The target is an alpha-isopropylmalate synthase regulatory domain-containing protein from Methylomonas koyamae, with this sequence: MVQRQADAEGGEIGHAQIWRLFKAAYLEANAPLLYLGHRLSDSAGGQRIELDLHWRGVARCLVGAGNGPLDAAVAALAALDYAVTIRSYEERSLGPSHHGGDAQACAFVELAGPDSRTGYGVGIDDNLVTASIKALVSGINRLVG

The starting design is a 63-residue minibinder: SLDDELRELLEALNIYNKYEKYIKEHGSDDPEDKQQLQVIGIALEAMMKSFLKRYEEELKKQQ

Backbone model:
Amino acid sequence: MVQRQADAEGGEIGHAQIWRLFKAAYLEANAPLLYLGHRLSDSAGGQRIELDLHWRGVARCLVGAGNGPLDAAVAALAALDYAVTIRSYEERSLGPSHHGGDAQACAFVELAGPDSRTGYGVGIDDNLVTASIKALVSGINRLVG
Amino acid sequence: SLDDELRELLEALNIYNKYEKYIKEHGSDDPEDKQQLQVIGIALEAMMKSFLKRYEEELKKQQ
Repeated sequence: MVQRQADAEGGEIGHAQIWRLFKAAYLEANAPLLYLGHRLSDSAGGQRIELDLHWRGVARCLVGAGNGPLDAAVAALAALDYAVTIRSYEERSLGPSHHGGDAQACAFVELAGPDSRTGYGVGIDDNLVTASIKALVSGINRLVG
Repeated sequence: SLDDELRELLEALNIYNKYEKYIKEHGSDDPEDKQQLQVIGIALEAMMKSFLKRYEEELKKQQ
């Protein structure tokens, strides 16, 4: 992908263009699933999530519950006609927290789709839960699209 | 499939290497450059772990 972009432009590309390609592939994969926001609440024995999103161009508000926010989000997304499971999940802090700046969380998920296909999603946000949901959305879009 | 995972791993590795080479050759005065490389590196590390786990599972099936 990056190699093809450089060839098409007839020369060496800068690191900003390389970053733009990575963003488009992983961070800004916004179709057919567009994440708009979420709300979390506590429930007995777990958490409940409401997801505001567009699925295949249609506005949806999906509700799920689970032991934590990511489990609840996967449960909510089960209402879509494309079911996934999480095979692995990783998270990292991107900035030094001791400097007091705007530290961001980076979440990575590996998803298994309906036909044994696998896909990876990446999400970045100041809030870890939001980063995790963005990673789910990224991974689903990479599997479907 | 293991082939799909390998393809994505190699793509991520290629992206990481090109970004890192650019920074080494041109330097960086933008703190976002290091953060962006770190994001790509996290993705690469996670894909490597997943690939190795699946590869080990395939070897066990051959026994």

The site combines a helical surface of the target, including His15, Ile18, Trp19, Phe22 and Tyr26, with strands bearing Leu94, Phe108, Tyr120 and Ile124. Around these largely hydrophobic residues lie the target's charged Arg87, Arg92, Glu110 and Arg142. The binder meets the site with two helices, the first reaching Ile18, Tyr26 and Arg142, and the second running from His15 and Trp19 across the strands.

Every structure and every effect on binding here is a computational judgment of a modelled interface, and none is measured. Each variant is compared with the parent sequence, the best design so far, and replaces it only if predicted to bind better.

## Variant 1: Q35L

Predicted binding of the target after Q35L remains comparable. Gln35, in the binder's second helix, rests against target Leu94, and leucine keeps that contact. A hydrophobic side chain would seem a natural partner for Leu94, but it finds nothing new to touch, and the parent sequence keeps its glutamine.

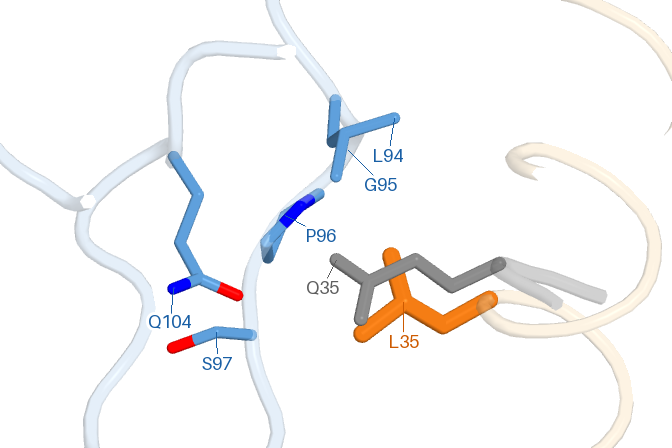
Q35L beside target Leu94, Gly95 and Pro96, with the old side chain gray, the new one orange and target residues blue. The close-ups each come from a single predicted structure, whose polar contacts are dashed; only those that persist from model to model count as bonds in the text.

## Variant 2: K49L

Binding-wise, the K49L variant is predicted to be impaired. Lys49, in the binder's second helix, sits near the like charge of target Arg92, so a neutral replacement might have offered relief. The leucine variant, however, cannot be placed on the target with confidence. The known contacts do not explain the loss, and Lys49 stays.

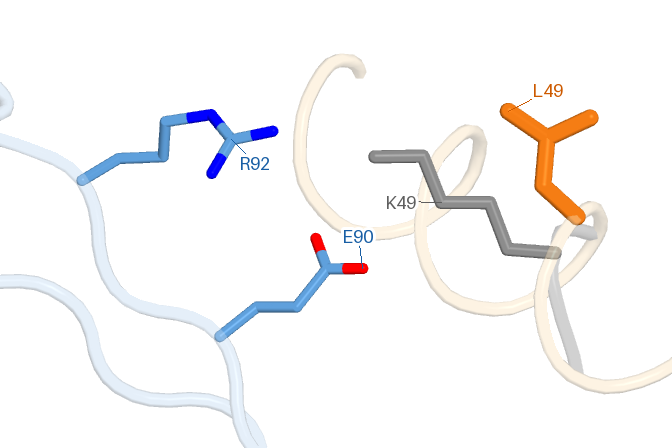
K49L laid onto the parent's pose, near target Glu90 and Arg92.

## Variant 3: Q38D

For Q38D, computed binding is steady. Gln38, in the binder's second helix, only grazes target Ser93 and Leu94, and the shorter aspartate grazes just Leu94. Elsewhere, binder Ile15 settles against target Ile18 and binder Lys49 moves away from target Arg92. Position 38 seems too peripheral for the added charge to matter, and the mutation is dropped.

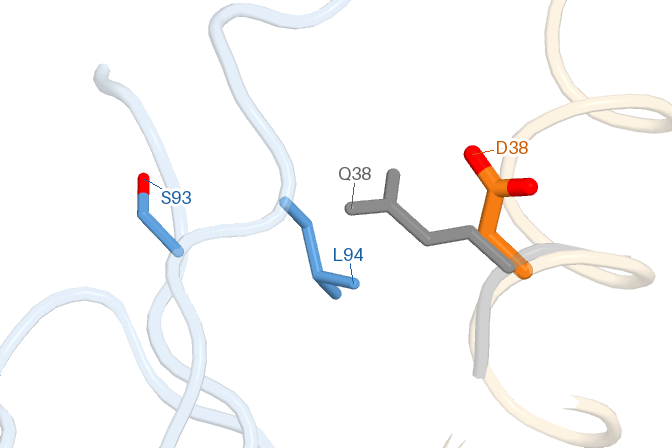
Q38D next to target Ser93 and Leu94.

## Variant 4: M47L

The M47L variant is expected to associate with the target less readily than the parent sequence. Met47, in the binder's second helix, lies against target Tyr26 and Tyr120. With leucine there is no reliable model of the complex. Leucine is also hydrophobic, but it is shorter and branched, so the reach and flexibility of methionine may be what suits these rings.

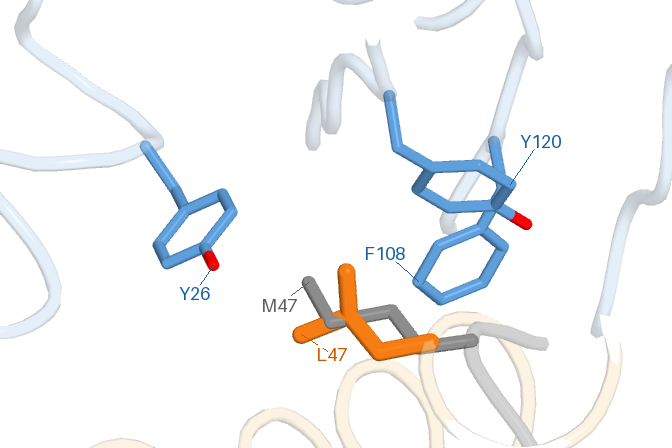
M47L with target Tyr26, Phe108 and Tyr120.

## Variant 5: A43L

If A43L is applied to the binder, predicted binding goes up. Ala43, in the middle of the second helix, touches target Phe22 and Phe108. Leucine keeps both and extends to Tyr26, Tyr120 and Val122, apparently filling a hydrophobic pocket that a methyl group leaves partly empty.

Nearby, binder Val39 gains target Cys106 and Phe108, and the backbone of binder Ala46 forms a hydrogen bond to target Tyr120. Binder Glu45 and Lys49 both disengage from target Arg92, removing a salt bridge and a repulsion, and binder Met47 leaves target Tyr26. This variant becomes the parent sequence.

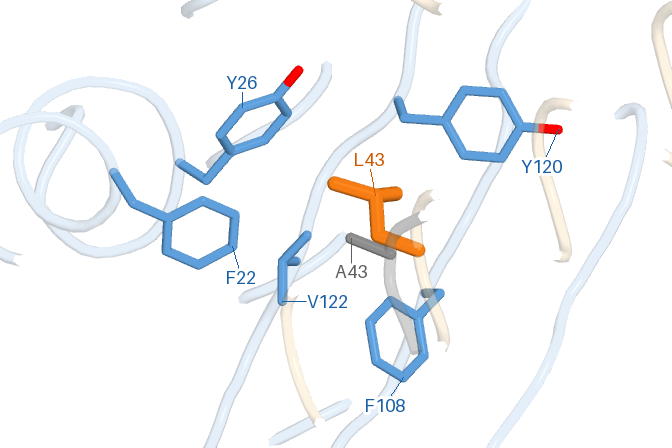
A43L among target Phe22, Tyr26, Phe108, Tyr120 and Val122.

## Variant 6: L43F

Once L43F is introduced, the modelled interaction weakens sharply. Binder Leu43 is surrounded by target Phe22, Tyr26, Phe108, Tyr120 and Val122, and phenylalanine in its place yields no dependable binding arrangement. The pocket probably has a size limit, with room for more than alanine but not for a rigid aromatic ring. Leu43 stays.

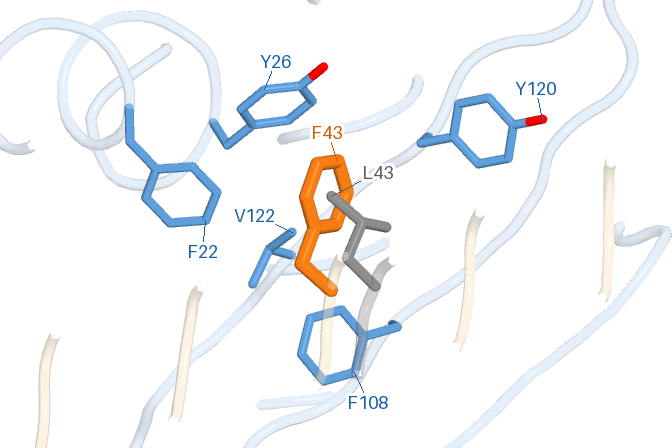
L43F with target Phe22, Tyr26, Phe108, Tyr120 and Val122.

## Variant 7: E8M

Predicted binding of the target after E8M deteriorates greatly. Glu8, in the binder's first helix, forms a salt bridge with target Arg142, hydrogen-bonds to Tyr26 and the backbone of Tyr120, and lies against Gly119 and Tyr120. The methionine variant has no trustworthy pose. Methionine offers similar length without a carboxylate, which suggests that the polar bonds matter more here than packing alone.

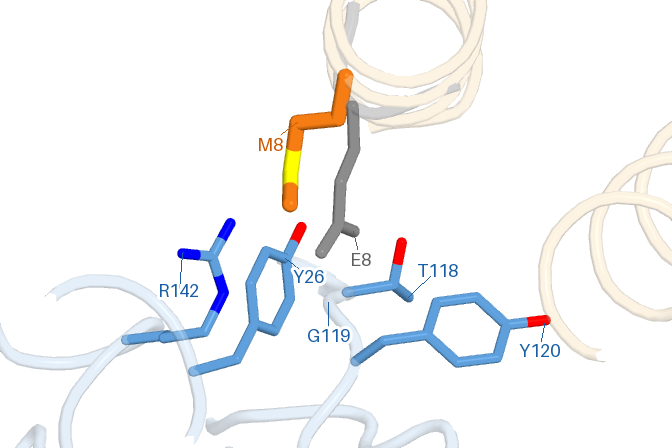
E8M laid onto the parent's pose, with target Tyr26, Gly119, Tyr120 and Arg142.

## Variant 8: Q36V

Binding-wise, Q36V leaves the binder worse off in the prediction. Gln36, in the binder's second helix, rests on target Trp19. Valine still touches that ring, but binder Val39 loses both Trp19 and Ile124 of the target. A short, beta-branched residue, which also suits helices less well, may unsettle the packing a turn away. Gln36 is retained.

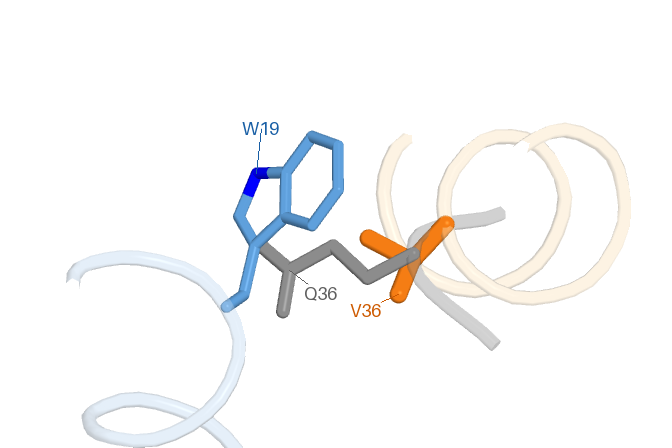
Q36V against target Trp19.

## Variant 9: E5H

For E5H, predicted binding holds level. Glu5, in the binder's first helix, makes a salt bridge with target Arg87 while sitting close to the like charge of target Glu110. Histidine gives up both the attraction and the repulsion and leans on target Tyr120 instead. These changes plausibly cancel, and the parent sequence is unchanged.

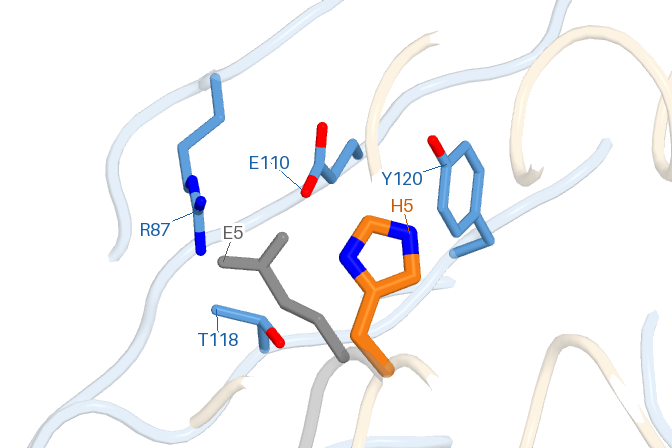
E5H near target Arg87, Glu110 and Tyr120.

## Variant 10: Q36W

The Q36W variant is modelled as associating less readily than the parent sequence. Tryptophan keeps the contact that binder Gln36 makes with target Trp19 and adds Ile124, while binder Tyr19 gains a hydrogen bond to target His15. However, binder Val39 loses target Trp19 and Ile124, and binder Ile40 also loses Trp19. Both a smaller and a larger residue at position 36 thus loosen Val39, so glutamine may serve mainly by letting its neighbors pack.

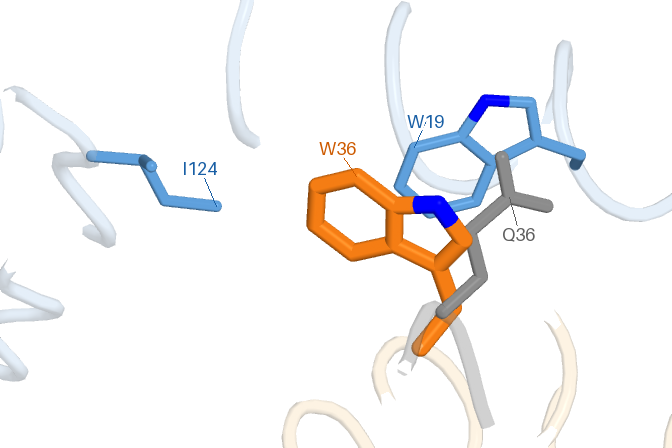
Q36W with target Trp19 and Ile124.

## Variant 11: V39H

If V39H is applied, binding is expected to fall steeply. Val39, in the binder's second helix, nestles among target Trp19, Phe22, Leu94, Cys106, Phe108 and Ile124. The histidine variant cannot be docked convincingly. A larger, polar ring is probably a poor match for this hydrophobic hollow in both shape and chemistry.

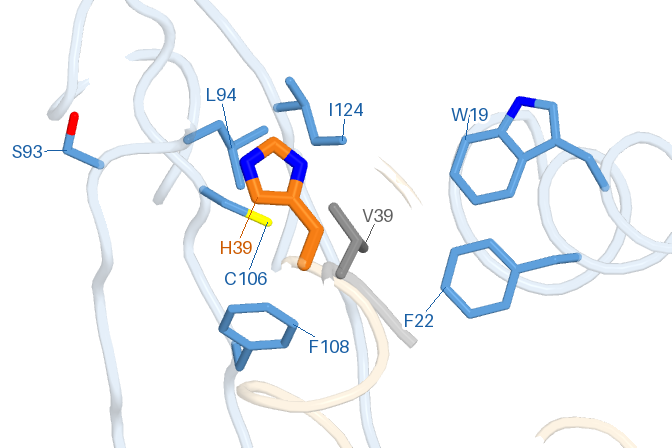
V39H laid onto the parent's pose, among target Trp19, Phe22, Leu94, Cys106, Phe108 and Ile124.

## Variant 12: E8R

Once E8R is introduced, the computed interaction becomes far weaker. The mutation removes the carboxylate through which binder Glu8 bonds to target Tyr26, Arg142 and the Tyr120 backbone, and no credible pose remains. Arginine would also bring a positive charge toward Arg142, though the large loss with neutral methionine suggests that removing the acid is damaging enough.

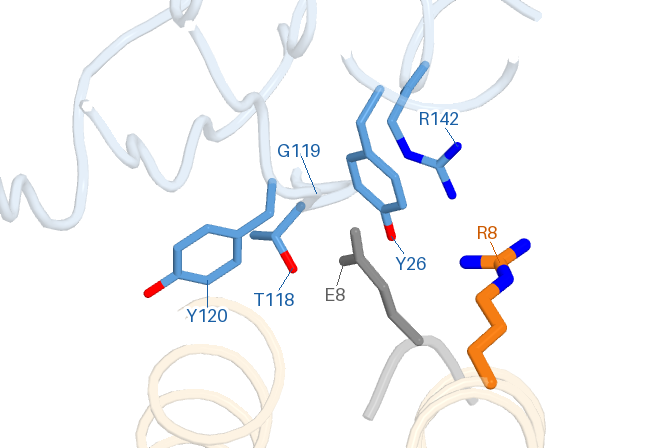
E8R with target Tyr26, Tyr120 and Arg142.

## Variant 13: M47E

Predicted binding of the target after M47E worsens by a large margin. In the current parent sequence, Met47 lies against target Tyr120, and with glutamate the binder's placement becomes uncertain. A charge is likely costly against this aromatic surface. Together with the earlier leucine result, this points to a need for both the nonpolar character and the shape of methionine.

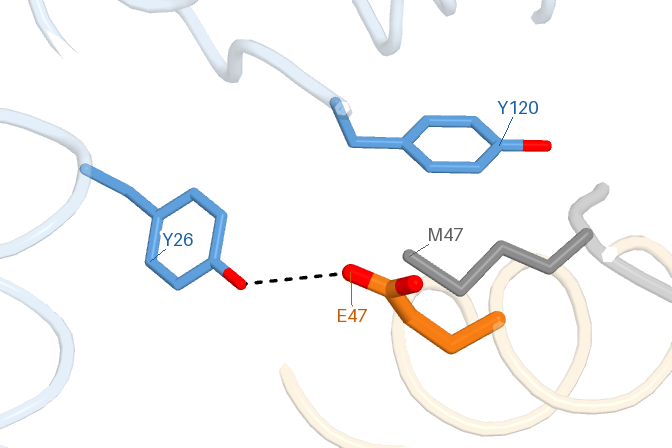
M47E beside target Tyr26 and Tyr120.

## Variant 14: D4Y

Binding-wise, the D4Y variant is computed to be essentially unchanged. Asp4, near the start of the binder's first helix, only brushes target Arg117, whereas tyrosine lies against it. Binder Glu11 gains a salt bridge with target Arg142, binder Ala46 meets target Tyr120, and binder Met47 regains target Tyr26, but binder Glu8 loses its hydrogen bond to Tyr26. The added contacts bring no net benefit, and Asp4 stays.

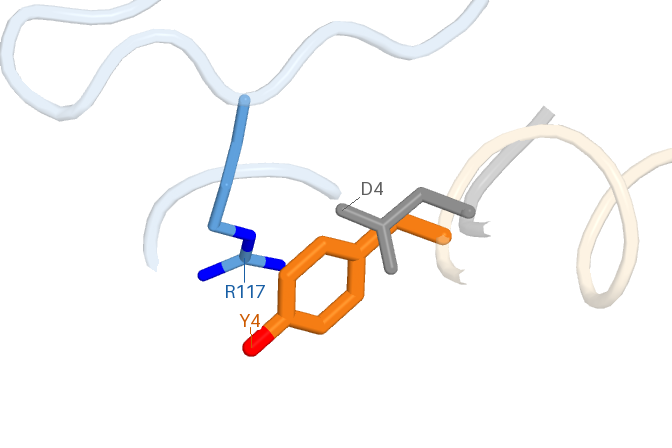
D4Y next to target Arg117.

## Variant 15: E8P

For E8P, predicted binding is lower. Proline makes no lasting contact with the target, where binder Glu8 engages Tyr26, Gly119, Tyr120 and Arg142. All the replacements tried here lack the carboxylate and lose ground, which supports its importance. Proline can also distort a helix, and the contacts do not explain why it costs less than methionine or arginine.

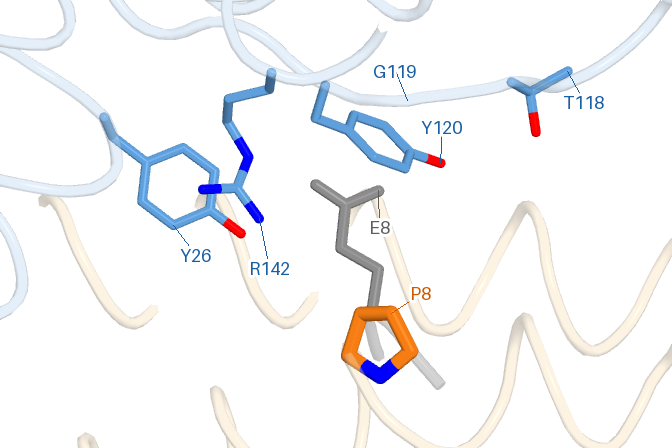
E8P with target Tyr26, Gly119, Tyr120 and Arg142.

## Variant 16: V39N

The V39N variant is predicted to associate less readily than the parent sequence. Of the hydrophobic target residues around binder Val39, asparagine keeps only Leu94, and it hydrogen-bonds to the backbone of target Gly95.

The whole binder shifts. Its Glu45 and Lys49 return to target Arg92, and its Ala46 meets target Phe108. Meanwhile Glu5 loses its salt bridge to target Arg87, Glu8 its hydrogen bond to target Tyr26, and Leu43 its contact with target Tyr120. Even a polar residue close to valine in size seems unable to hold the helix in this hollow.

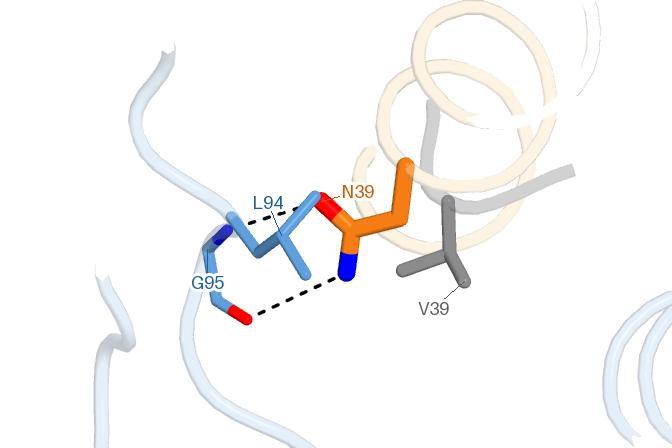
V39N near target Leu94 and Gly95, with the old binder laid onto the new pose.

## Variant 17: V39E

If V39E is applied, modelled binding drops heavily. Binder Val39 sits against target Trp19, Phe22, Leu94, Cys106, Phe108 and Ile124, none of which can balance a negative charge, and the glutamate variant has no well-supported pose. Histidine, asparagine and glutamate all fare worse than valine, consistent with a hollow that prefers a compact, nonpolar side chain.

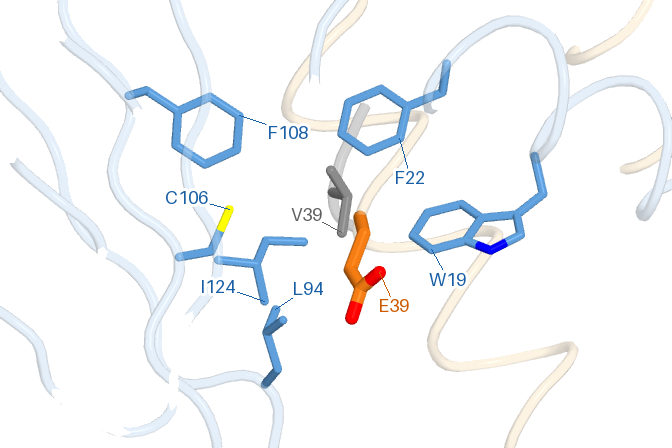
V39E among target Trp19, Phe22, Leu94, Cys106, Phe108 and Ile124.

## Variant 18: R54D

Once R54D is introduced, the predicted interaction strengthens. Arg54, late in the binder's second helix, lies against target Arg87, bringing two positive charges together. Aspartate turns that repulsion into a salt bridge, which apparently outweighs its own proximity to target Glu110.

Binder Glu11 also pairs with target Arg142, binder Ala46 meets target Tyr120, and binder Met47 touches target Tyr26. The same additions appear with D4Y without a net gain, so the charge reversal is the likelier cause. This variant becomes the parent sequence.

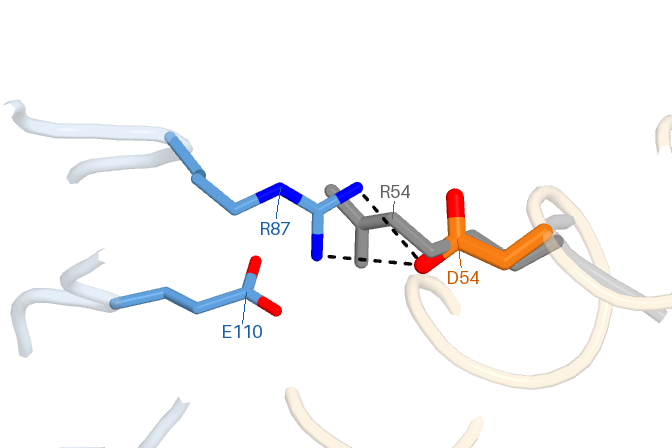
R54D with target Arg87 and Glu110.

## Variant 19: I15L

Predicted binding of the target after I15L improves. Ile15, in the binder's first helix, only skims target Ile18, Leu21 and Phe22, while leucine sits firmly against Ile18 and Phe22. The two side chains are the same size, so moving the branch farther from the backbone probably gives a better fit. The gain comes although binder Glu11 loses its salt bridge to target Arg142 and binder Met47 leaves target Tyr26. The mutation is carried forward.

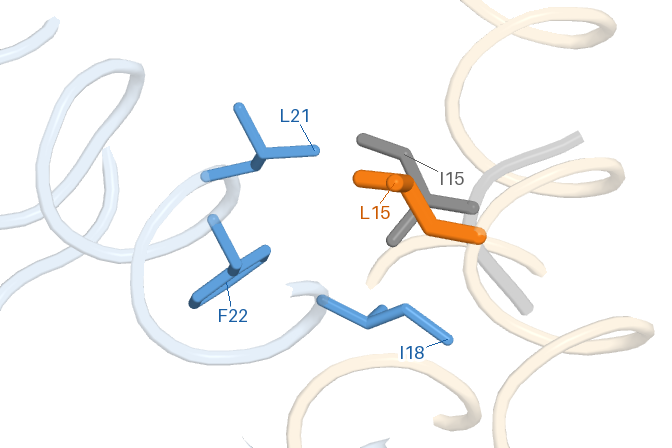
I15L beside target Ile18, Leu21 and Phe22.

## The overall best design

The best design combines A43L, R54D and I15L: SLDDELRELLEALNLYNKYEKYIKEHGSDDPEDKQQLQVIGILLEAMMKSFLKDYEEELKKQQ

It is predicted to bind far better than the starting design, and its interface is modelled with confidence.

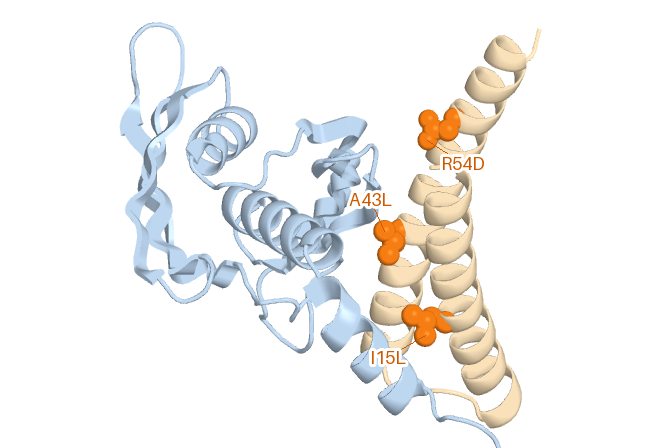
The whole final complex, with the target pale blue, the binder pale orange and the side chains that differ from the start as orange spheres.

## What this target wants from a binder

The predictions favor a hydrophobic core of closely fitted side chains. Binder position 43 does best with leucine, among target Phe22, Tyr26, Phe108, Tyr120 and Val122. Position 39 favors a compact, nonpolar valine between target Trp19, Phe22, Leu94 and Phe108. Methionine suits position 47, against target Tyr120, and leucine suits position 15, against target Ile18 and Phe22. Glutamine at position 36 rests on target Trp19 and appears to leave the adjacent packing intact.

Around that core, the predictions favor acids facing the target's arginines. Binder Glu8 pairs with Arg142 while hydrogen-bonding to Tyr26 and the Tyr120 backbone, and binder Asp54 pairs with Arg87. Binder positions 4, 5, 35 and 38 each tolerate the one substitution tried, without benefit.

The predictions argue against removing the acid at position 8, placing polar or charged residues at 39, using phenylalanine at 43, or using leucine or glutamate at 47. They also disfavor valine or tryptophan at 36, arginine at 54 and, for reasons the contacts leave open, leucine in place of Lys49.